User: The target is the Bms1-type G domain of human pre-rRNA-processing protein TSR1 homolog.

Target sequence: PPHQVLVVPLHSRISLPEAMQLLQDRDTGTVHLNELGNTQNFMLLCPRLKHRWFFTSARPGDLHVVLDMAKVADTILFLLDPLEGWDSTGDYCLSCLFAQGLPTYTLAVQGISGLPLKKQIDTRKKLSKAVEKRFPHDKLLLLDTQQEAGMLLRQLANQKQQ

Starting binder: SLEEIEEEIRDIERQIELFRKVKRELEEAPPSKRDFLIRVLLNILENIIINLKELRRLIREEARR

Computed backbone of the complex, before any changes:
């Protein structure tokens, strides 16, 4: 069966459509198997990795939906804001997910490339410190370009093999 | 730095406010949801503790300057 990935944007500034579009982009080396999905629910195949993903998404404001979908997801992909990480709605959602029992997850930042270069460095350092406090043992990835989306898909594939 | 201390204080304040919100939900919750909401409160509390430890570290760092 495909690797089920639930995408959860932890801040209201995050553009879920942009993230989902980047993951589906042909430059990621994947083939879209969209006959069963749409732009927010889709299946991807990477022939090189011999891996299939089924991506779904839910917003923290729809808490019951997030919690229910997390129970059947293999991995949650959390999207973080570069400046604030997560907002209060996202923070509550995280507390609920931790309380329920969180599956494997991956963290990605959307929007850091839109900041001035000096600010990008400082912002990434500050965000990494916040992430280390909230999410021990995790690697913080980026999701602003097709190349970064490809690296993220490879990371997700490796997590399934655990 | 004093800026980092101020930011940490703001993080703690936001987490206390979230704690109060969940506590209010617990006061009105049906019995079937009580265990879950208590675990949510415990997670928020753990985050407050972590942030308080970080605040203490930052104050000690400032004292050495």

Reply: All structures and binding effects discussed here are computed predictions, not measurements.

User: What does Q15K+P31G+E46Q+N51Y do to the starting binder?

Reply: It is predicted to be advantageous, and this design becomes the parent for the next trial. The binder's Gln15 only grazes target Asp91, whereas Lys15 forms a salt bridge with it, despite lying near the positive target Arg134. Binder Tyr51 packs against target Lys133, replacing a hydrogen bond from Asn51. Positions 31 and 46 make no stable contact. The new charge pair and aromatic packing are plausible contributors, but neither is tested alone.

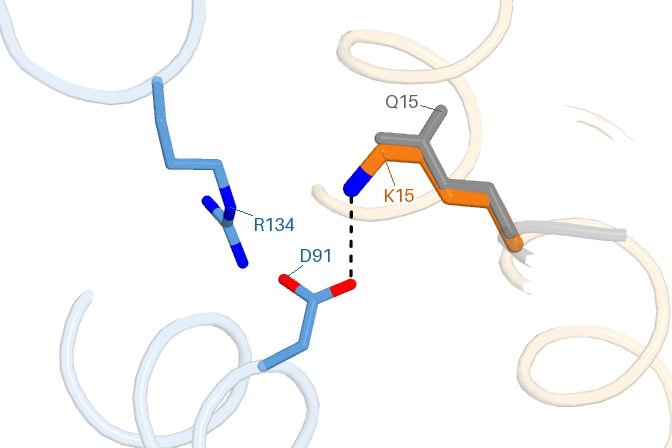
Q15K beside target Asp91 and Arg134, with the old side chain gray, the new one orange and target residues blue. Each close-up shows one of several predicted models, with close polar atoms joined by dashes; only those that persist from model to model count as bonds in the text.

User: What about K21F+K33N+D35K+N47T?

Reply: These are predicted to be tolerated, with no net change, so the parent stays. In the binder, Phe21 gains packing against target Tyr92, while the shorter Thr47 nearly loses the contact Asn47 has with target Arg134. Positions 33 and 35 remain off the interface. Elsewhere, binder Asp11 gains a salt bridge to target Lys133, and binder Glu25 loses its hydrogen bond to Tyr92. Gains and losses may cancel.

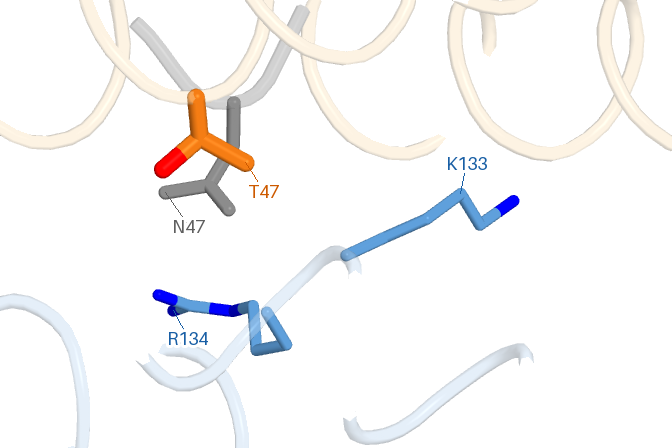
N47T with target Lys133 and Arg134.

User: How does N43E+I44S fare?

Reply: The pair is predicted to be damaging and is dropped. Asn43, on the binder's second helix, hydrogen-bonds to target Ser95. Glu43 rests against target Ser95 and Phe98 without that bond, and Ser44 gives up Ile44's light contact with Ser95. Placing an unpaired charge beside an aromatic ring may be costly, as may losing hydrophobic bulk at position 44.

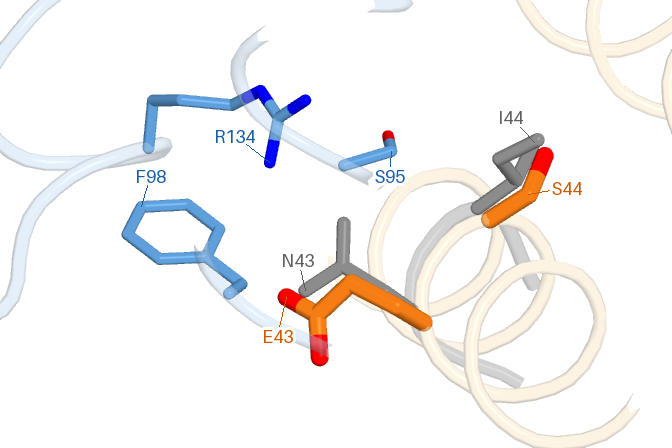
N43E+I44S with target Ser95, Phe98 and Arg134.

User: And I44V alone?

Reply: It is predicted to be slightly advantageous and is carried forward. Valine, one carbon smaller, brushes target Ser95 just as isoleucine does. The gains lie elsewhere: binder Leu18 and Val40 now pack against target Asp91 and Ser95, respectively, and binder Asn47 hydrogen-bonds to target Arg134. A smaller but still hydrophobic side chain may let the helices settle against the target.

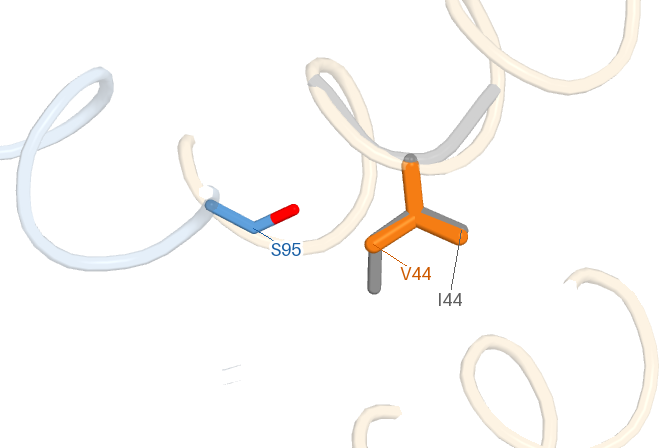
I44V with target Ser95.

User: What happens with E6L+I38A?

Reply: This trial is predicted to be advantageous, and both substitutions join the parent. Neither position has a lasting target contact, before or after. Binder Asn43 picks up packing against target Phe98, and binder Asn47 moves its hydrogen bond from target Arg134 to the backbone of Lys133. Leucine and alanine both suit helices, so the benefit may be indirect, but the contacts do not establish a cause.

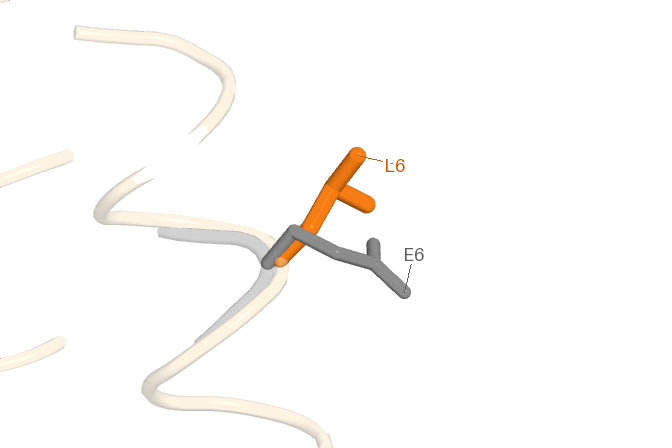
E6L, with no target residue near enough to draw.

User: What does A29S do?

Reply: It is predicted to be tolerated but neutral, and is not kept. Position 29 lies in the loop between the binder's helices, where neither alanine nor serine engages the target.

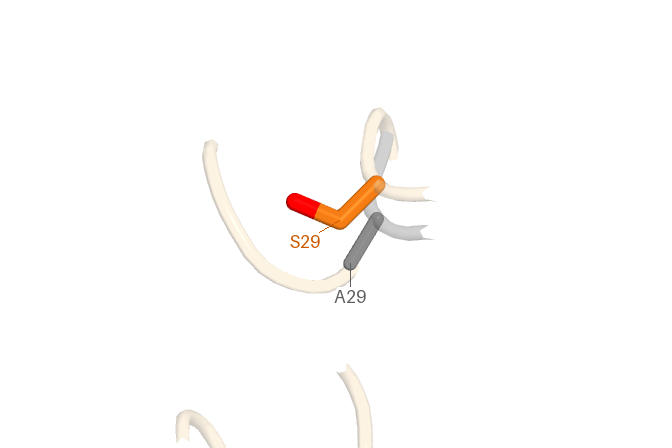
A29S, with no target residue in drawing range.

User: And L6I+R34K+A38I+R56K?

Reply: All four together are predicted to be tolerated, leaving the parent in place. None of these positions contacts the target steadily in either form. Restoring Ile38 carries no evident cost in this combination, which cautions against crediting Ala38 alone for the earlier gain.

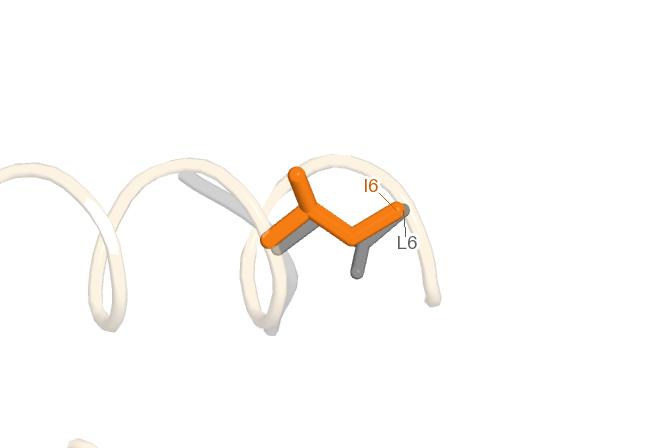
L6I, with no target residue close enough to show.

User: How about L2I+A63L?

Reply: The pair is predicted to be tolerated without benefit, so it is left out. These residues sit near the binder's two ends, off the interface before and after. A salt bridge appears between binder Glu54 and target Lys129, without shifting the outcome.

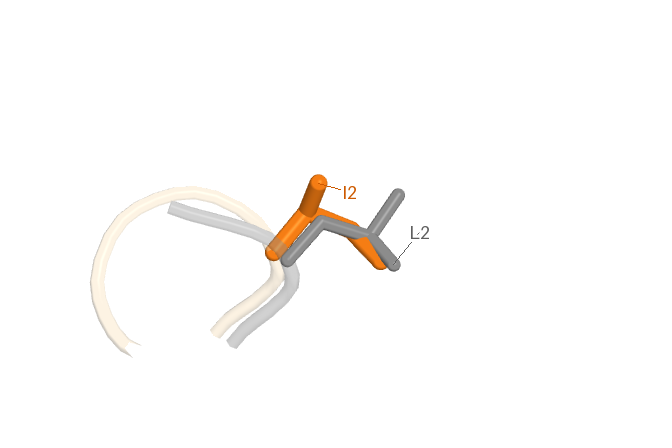
L2I, with no target residue nearby to draw.

User: What comes of E8I+K15N+N47D+I50Y?

Reply: It is predicted to be severely damaging and is discarded. In the parent, Glu8 and Lys15 form salt bridges with target Lys133 and Asp91, respectively, while Asn47 bonds to the Lys133 backbone and Ile50 packs against that same lysine. The variant cannot be placed reliably on the target, so its contacts are unknown. Removing both charge pairs is a plausible cause, though the four effects cannot be separated.

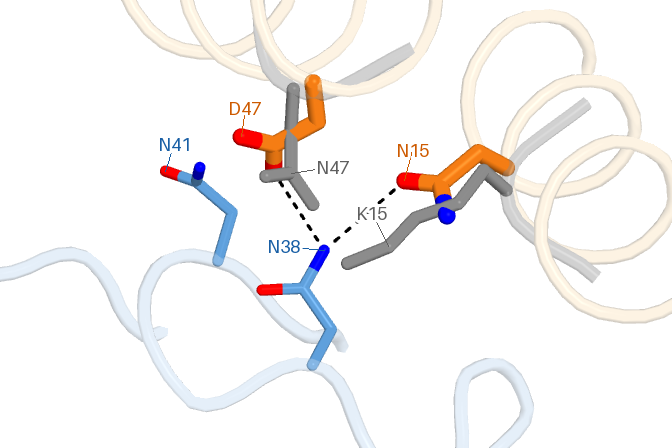
K15N+N47D, with the old binder overlaid on the new pose, near target Asn38 and Asn41.

User: What about K21L+F36Y?

Reply: These are predicted to be tolerated, about level with the parent, which stays. Binder Lys21 lies against target Tyr92 in this parent, and leucine does likewise. Binder Tyr36 preserves Phe36's packing against target Cys96, Ala99 and Gln100 and adds a hydrogen bond to the Cys96 backbone. That gain may be offset as binder Glu25 loses its bond to Tyr92 and binder Asn43 loses contact with target Phe98.

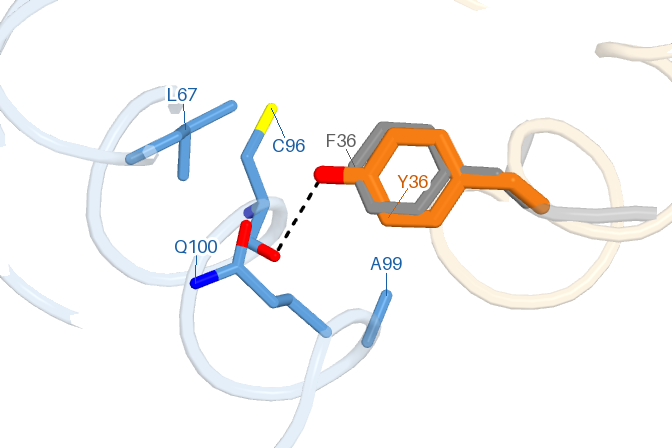
F36Y with target Leu67, Cys96, Ala99 and Gln100.

User: How does K15E+E25V+R39W+N43S turn out?

Reply: The set is predicted to be strongly damaging, and the parent is retained. It replaces four polar links: binder Lys15 to target Asp91, Glu25 to target Tyr92, Arg39 to the backbone of target Ala99, and Asn43 to target Ser95 and Arg134. No trustworthy bound arrangement emerges. In the parent's position, Glu15 would face another acid and Val25 could not make a side-chain hydrogen bond, which may contribute.

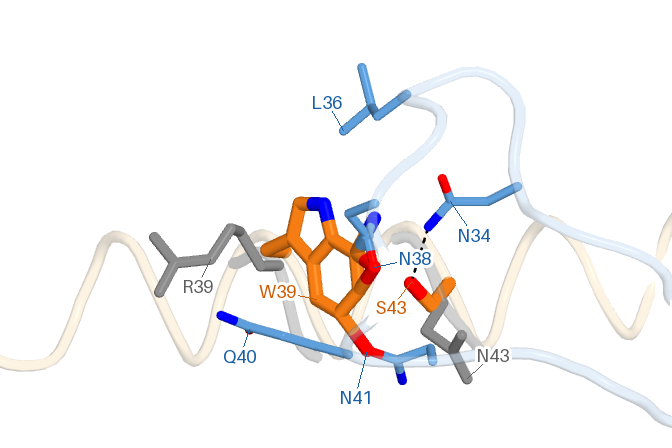
R39W+N43S, with the old binder overlaid on the new pose, near target Asn34, Leu36, Asn38, Gln40 and Asn41.

User: And L18N+F36M?

Reply: This pair is predicted to be tolerated, with little change, and is not adopted. Binder Asn18 keeps Leu18's contact with target Tyr92 and trades packing against Asp91 for a hydrogen bond to the backbone of target Ser88. Binder Met36 still covers target Ala99 and Gln100, though no longer Cys96. A flexible hydrophobic side chain apparently can stand in for the ring, at least in this pairing.

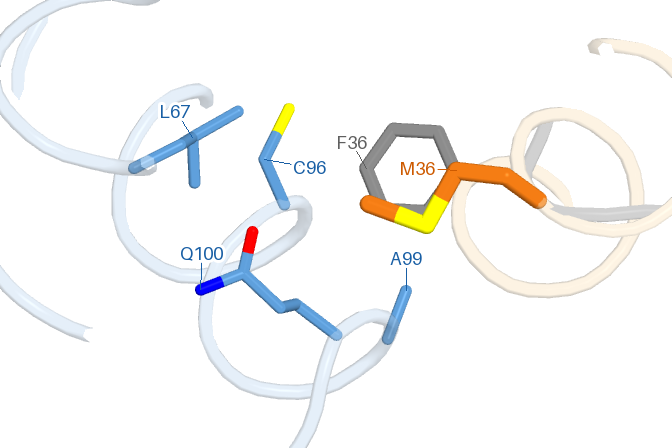
F36M with target Leu67, Cys96, Ala99 and Gln100.

User: What is the effect of E28A+D35R+N47T+R60E?

Reply: It is predicted to be damaging, so the parent stands. Only position 47 meets the target: Asn47's bond to the backbone of target Lys133 gives way to a glancing contact between Thr47 and target Arg134. Binder Asn43 also loses target Phe98 and Arg134, and binder Glu25 loses its bond to target Tyr92. Threonine may disturb this polar network, but N47T appears in a tolerated set on an earlier parent, so context or the other substitutions may matter.

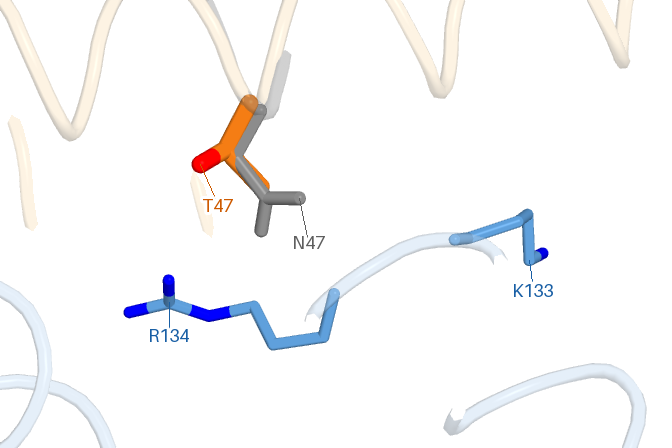
N47T beside target Lys133 and Arg134.

User: What does E4D do?

Reply: It is predicted to be tolerated, making no real difference, and is not retained. Binder Glu4 only just reaches target Lys129 in the parent, so the shorter aspartate probably has little to lose by falling out of contact.

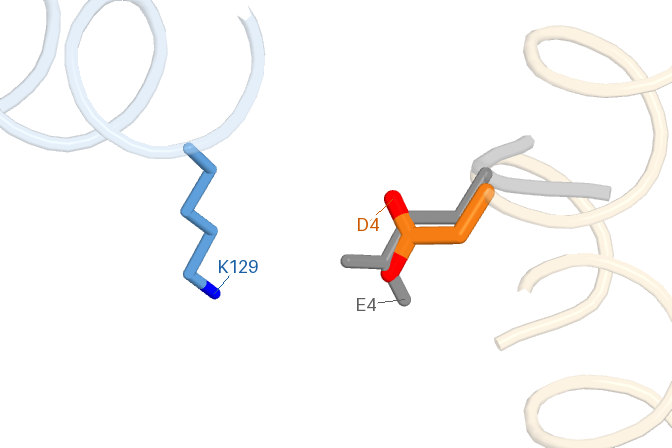
E4D with target Lys129.

User: And E54Q?

Reply: This substitution is predicted to be tolerated, with no gain over the parent, which stays. Binder Glu54 skims target Lys133, and Gln54 packs against it. The charge seems dispensable, consistent with its forming no salt bridge to the target in the parent.

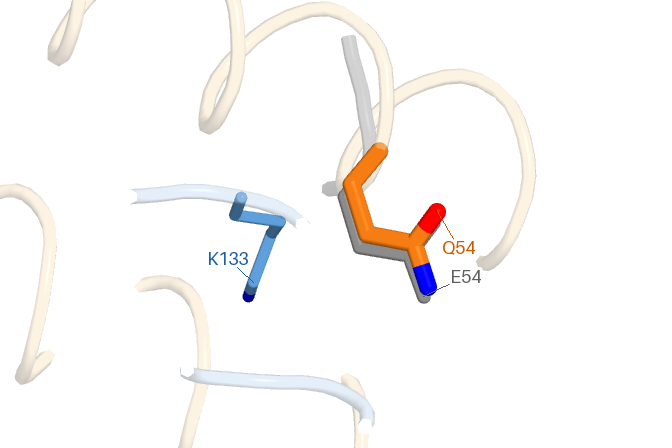
E54Q with target Lys133.

User: How about L6E+N47T+I50T+Y51N?

Reply: The combination is predicted to be highly damaging and is rejected. Three substitutions surround target Lys133: Thr47 loses the backbone bond and leans on target Arg134, Thr50 keeps contact with a smaller, more polar side chain, and Asn51 scarcely reaches the lysine that Tyr51 covers. Position 6 stays off the interface. Binder Leu18, Lys21 and Val40 also lose packing against target Asp91, Tyr92 and Ala99, respectively. Thinner cover over the lysine's hydrocarbon chain may loosen the whole interface, though no single substitution can be blamed.

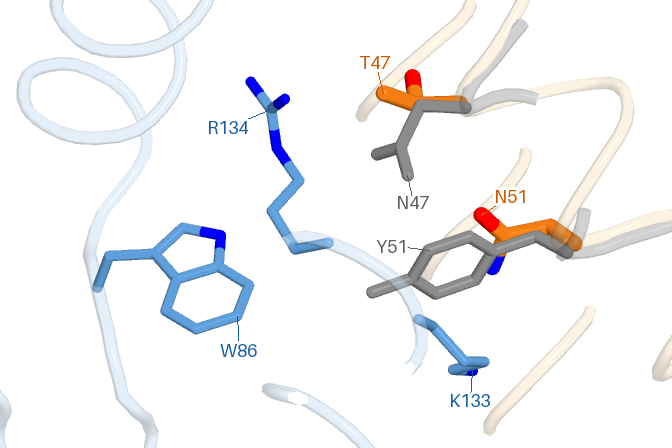
N47T+Y51N with target Trp86, Lys133 and Arg134.

User: What does K21F do alone?

Reply: It is predicted to be severely damaging and is not kept. Binder Lys21 packs against target Tyr92, but the variant has no dependable placement. Leu21 is tolerated in a pair on this parent, and Phe21 itself in a set on an earlier one, so a simple clash is doubtful. The contacts do not explain this result.

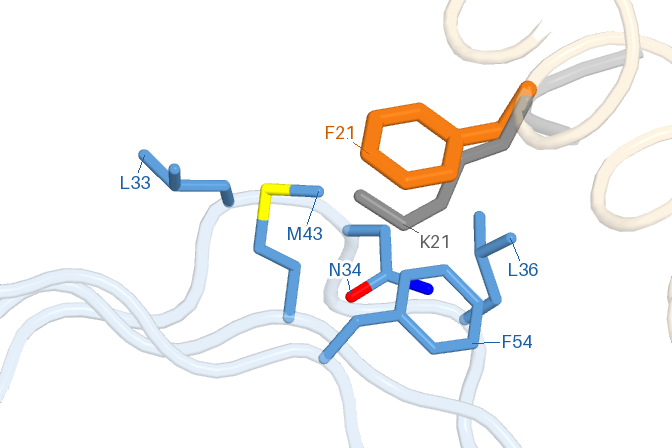
K21F, with the old binder overlaid on the new pose, near target Leu33, Asn34, Leu36, Met43 and Phe54.

User: Which design is best overall?

Reply: The one carrying E6L+Q15K+P31G+I38A+I44V+E46Q+N51Y. Together these are predicted to be strongly advantageous over the start, with moderate confidence in the modelled interface.

Final binder: SLEEILEEIRDIERKIELFRKVKRELEEAPGSKRDFLARVLLNVLQNIIIYLKELRRLIREEARR

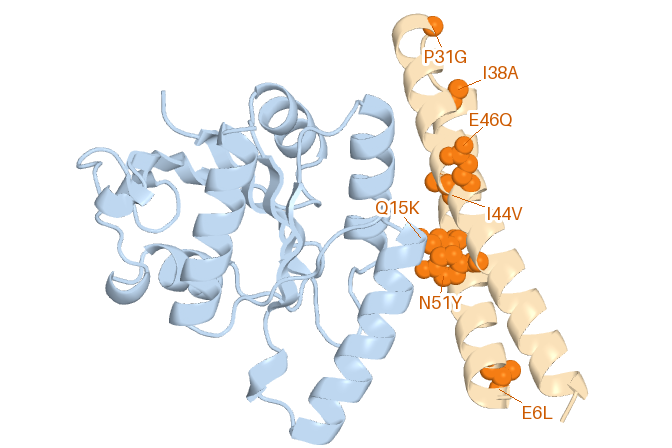
The final complex, with the target pale blue, the binder pale orange and side chains that differ from the start as orange spheres.

User: What does this target want from a binder?

Reply: The predictions favor two helices combining matched charges, hydrophobic packing and hydrogen bonds. On the binder's first helix, acidic Glu7 and Glu8 pair with target Lys126 and Lys133, and basic Lys15 with target Asp91. Binder Leu18, Lys21 and Val22 surround target Tyr92, while Glu25 hydrogen-bonds to it.

On the second helix, they favor a large, mostly hydrophobic residue at 36 and a compact one at 40 against target Cys96 and Ala99, with binder Arg39 bonding to the Ala99 backbone. Neutral amides at 43 and 47 suit target Ser95, Arg134 and the Lys133 backbone. Valine is slightly preferred to isoleucine at 44, and binder Ile50 and Tyr51 supply bulk against Lys133.

The predictions disfavor removing several polar links at once, pairing an acid at 43 with serine at 44, and shrinking the residues around target Lys133, although all of that evidence comes from combined substitutions. Phe21 is also best avoided in the final background. The loop and the chain ends appear to accept modest changes.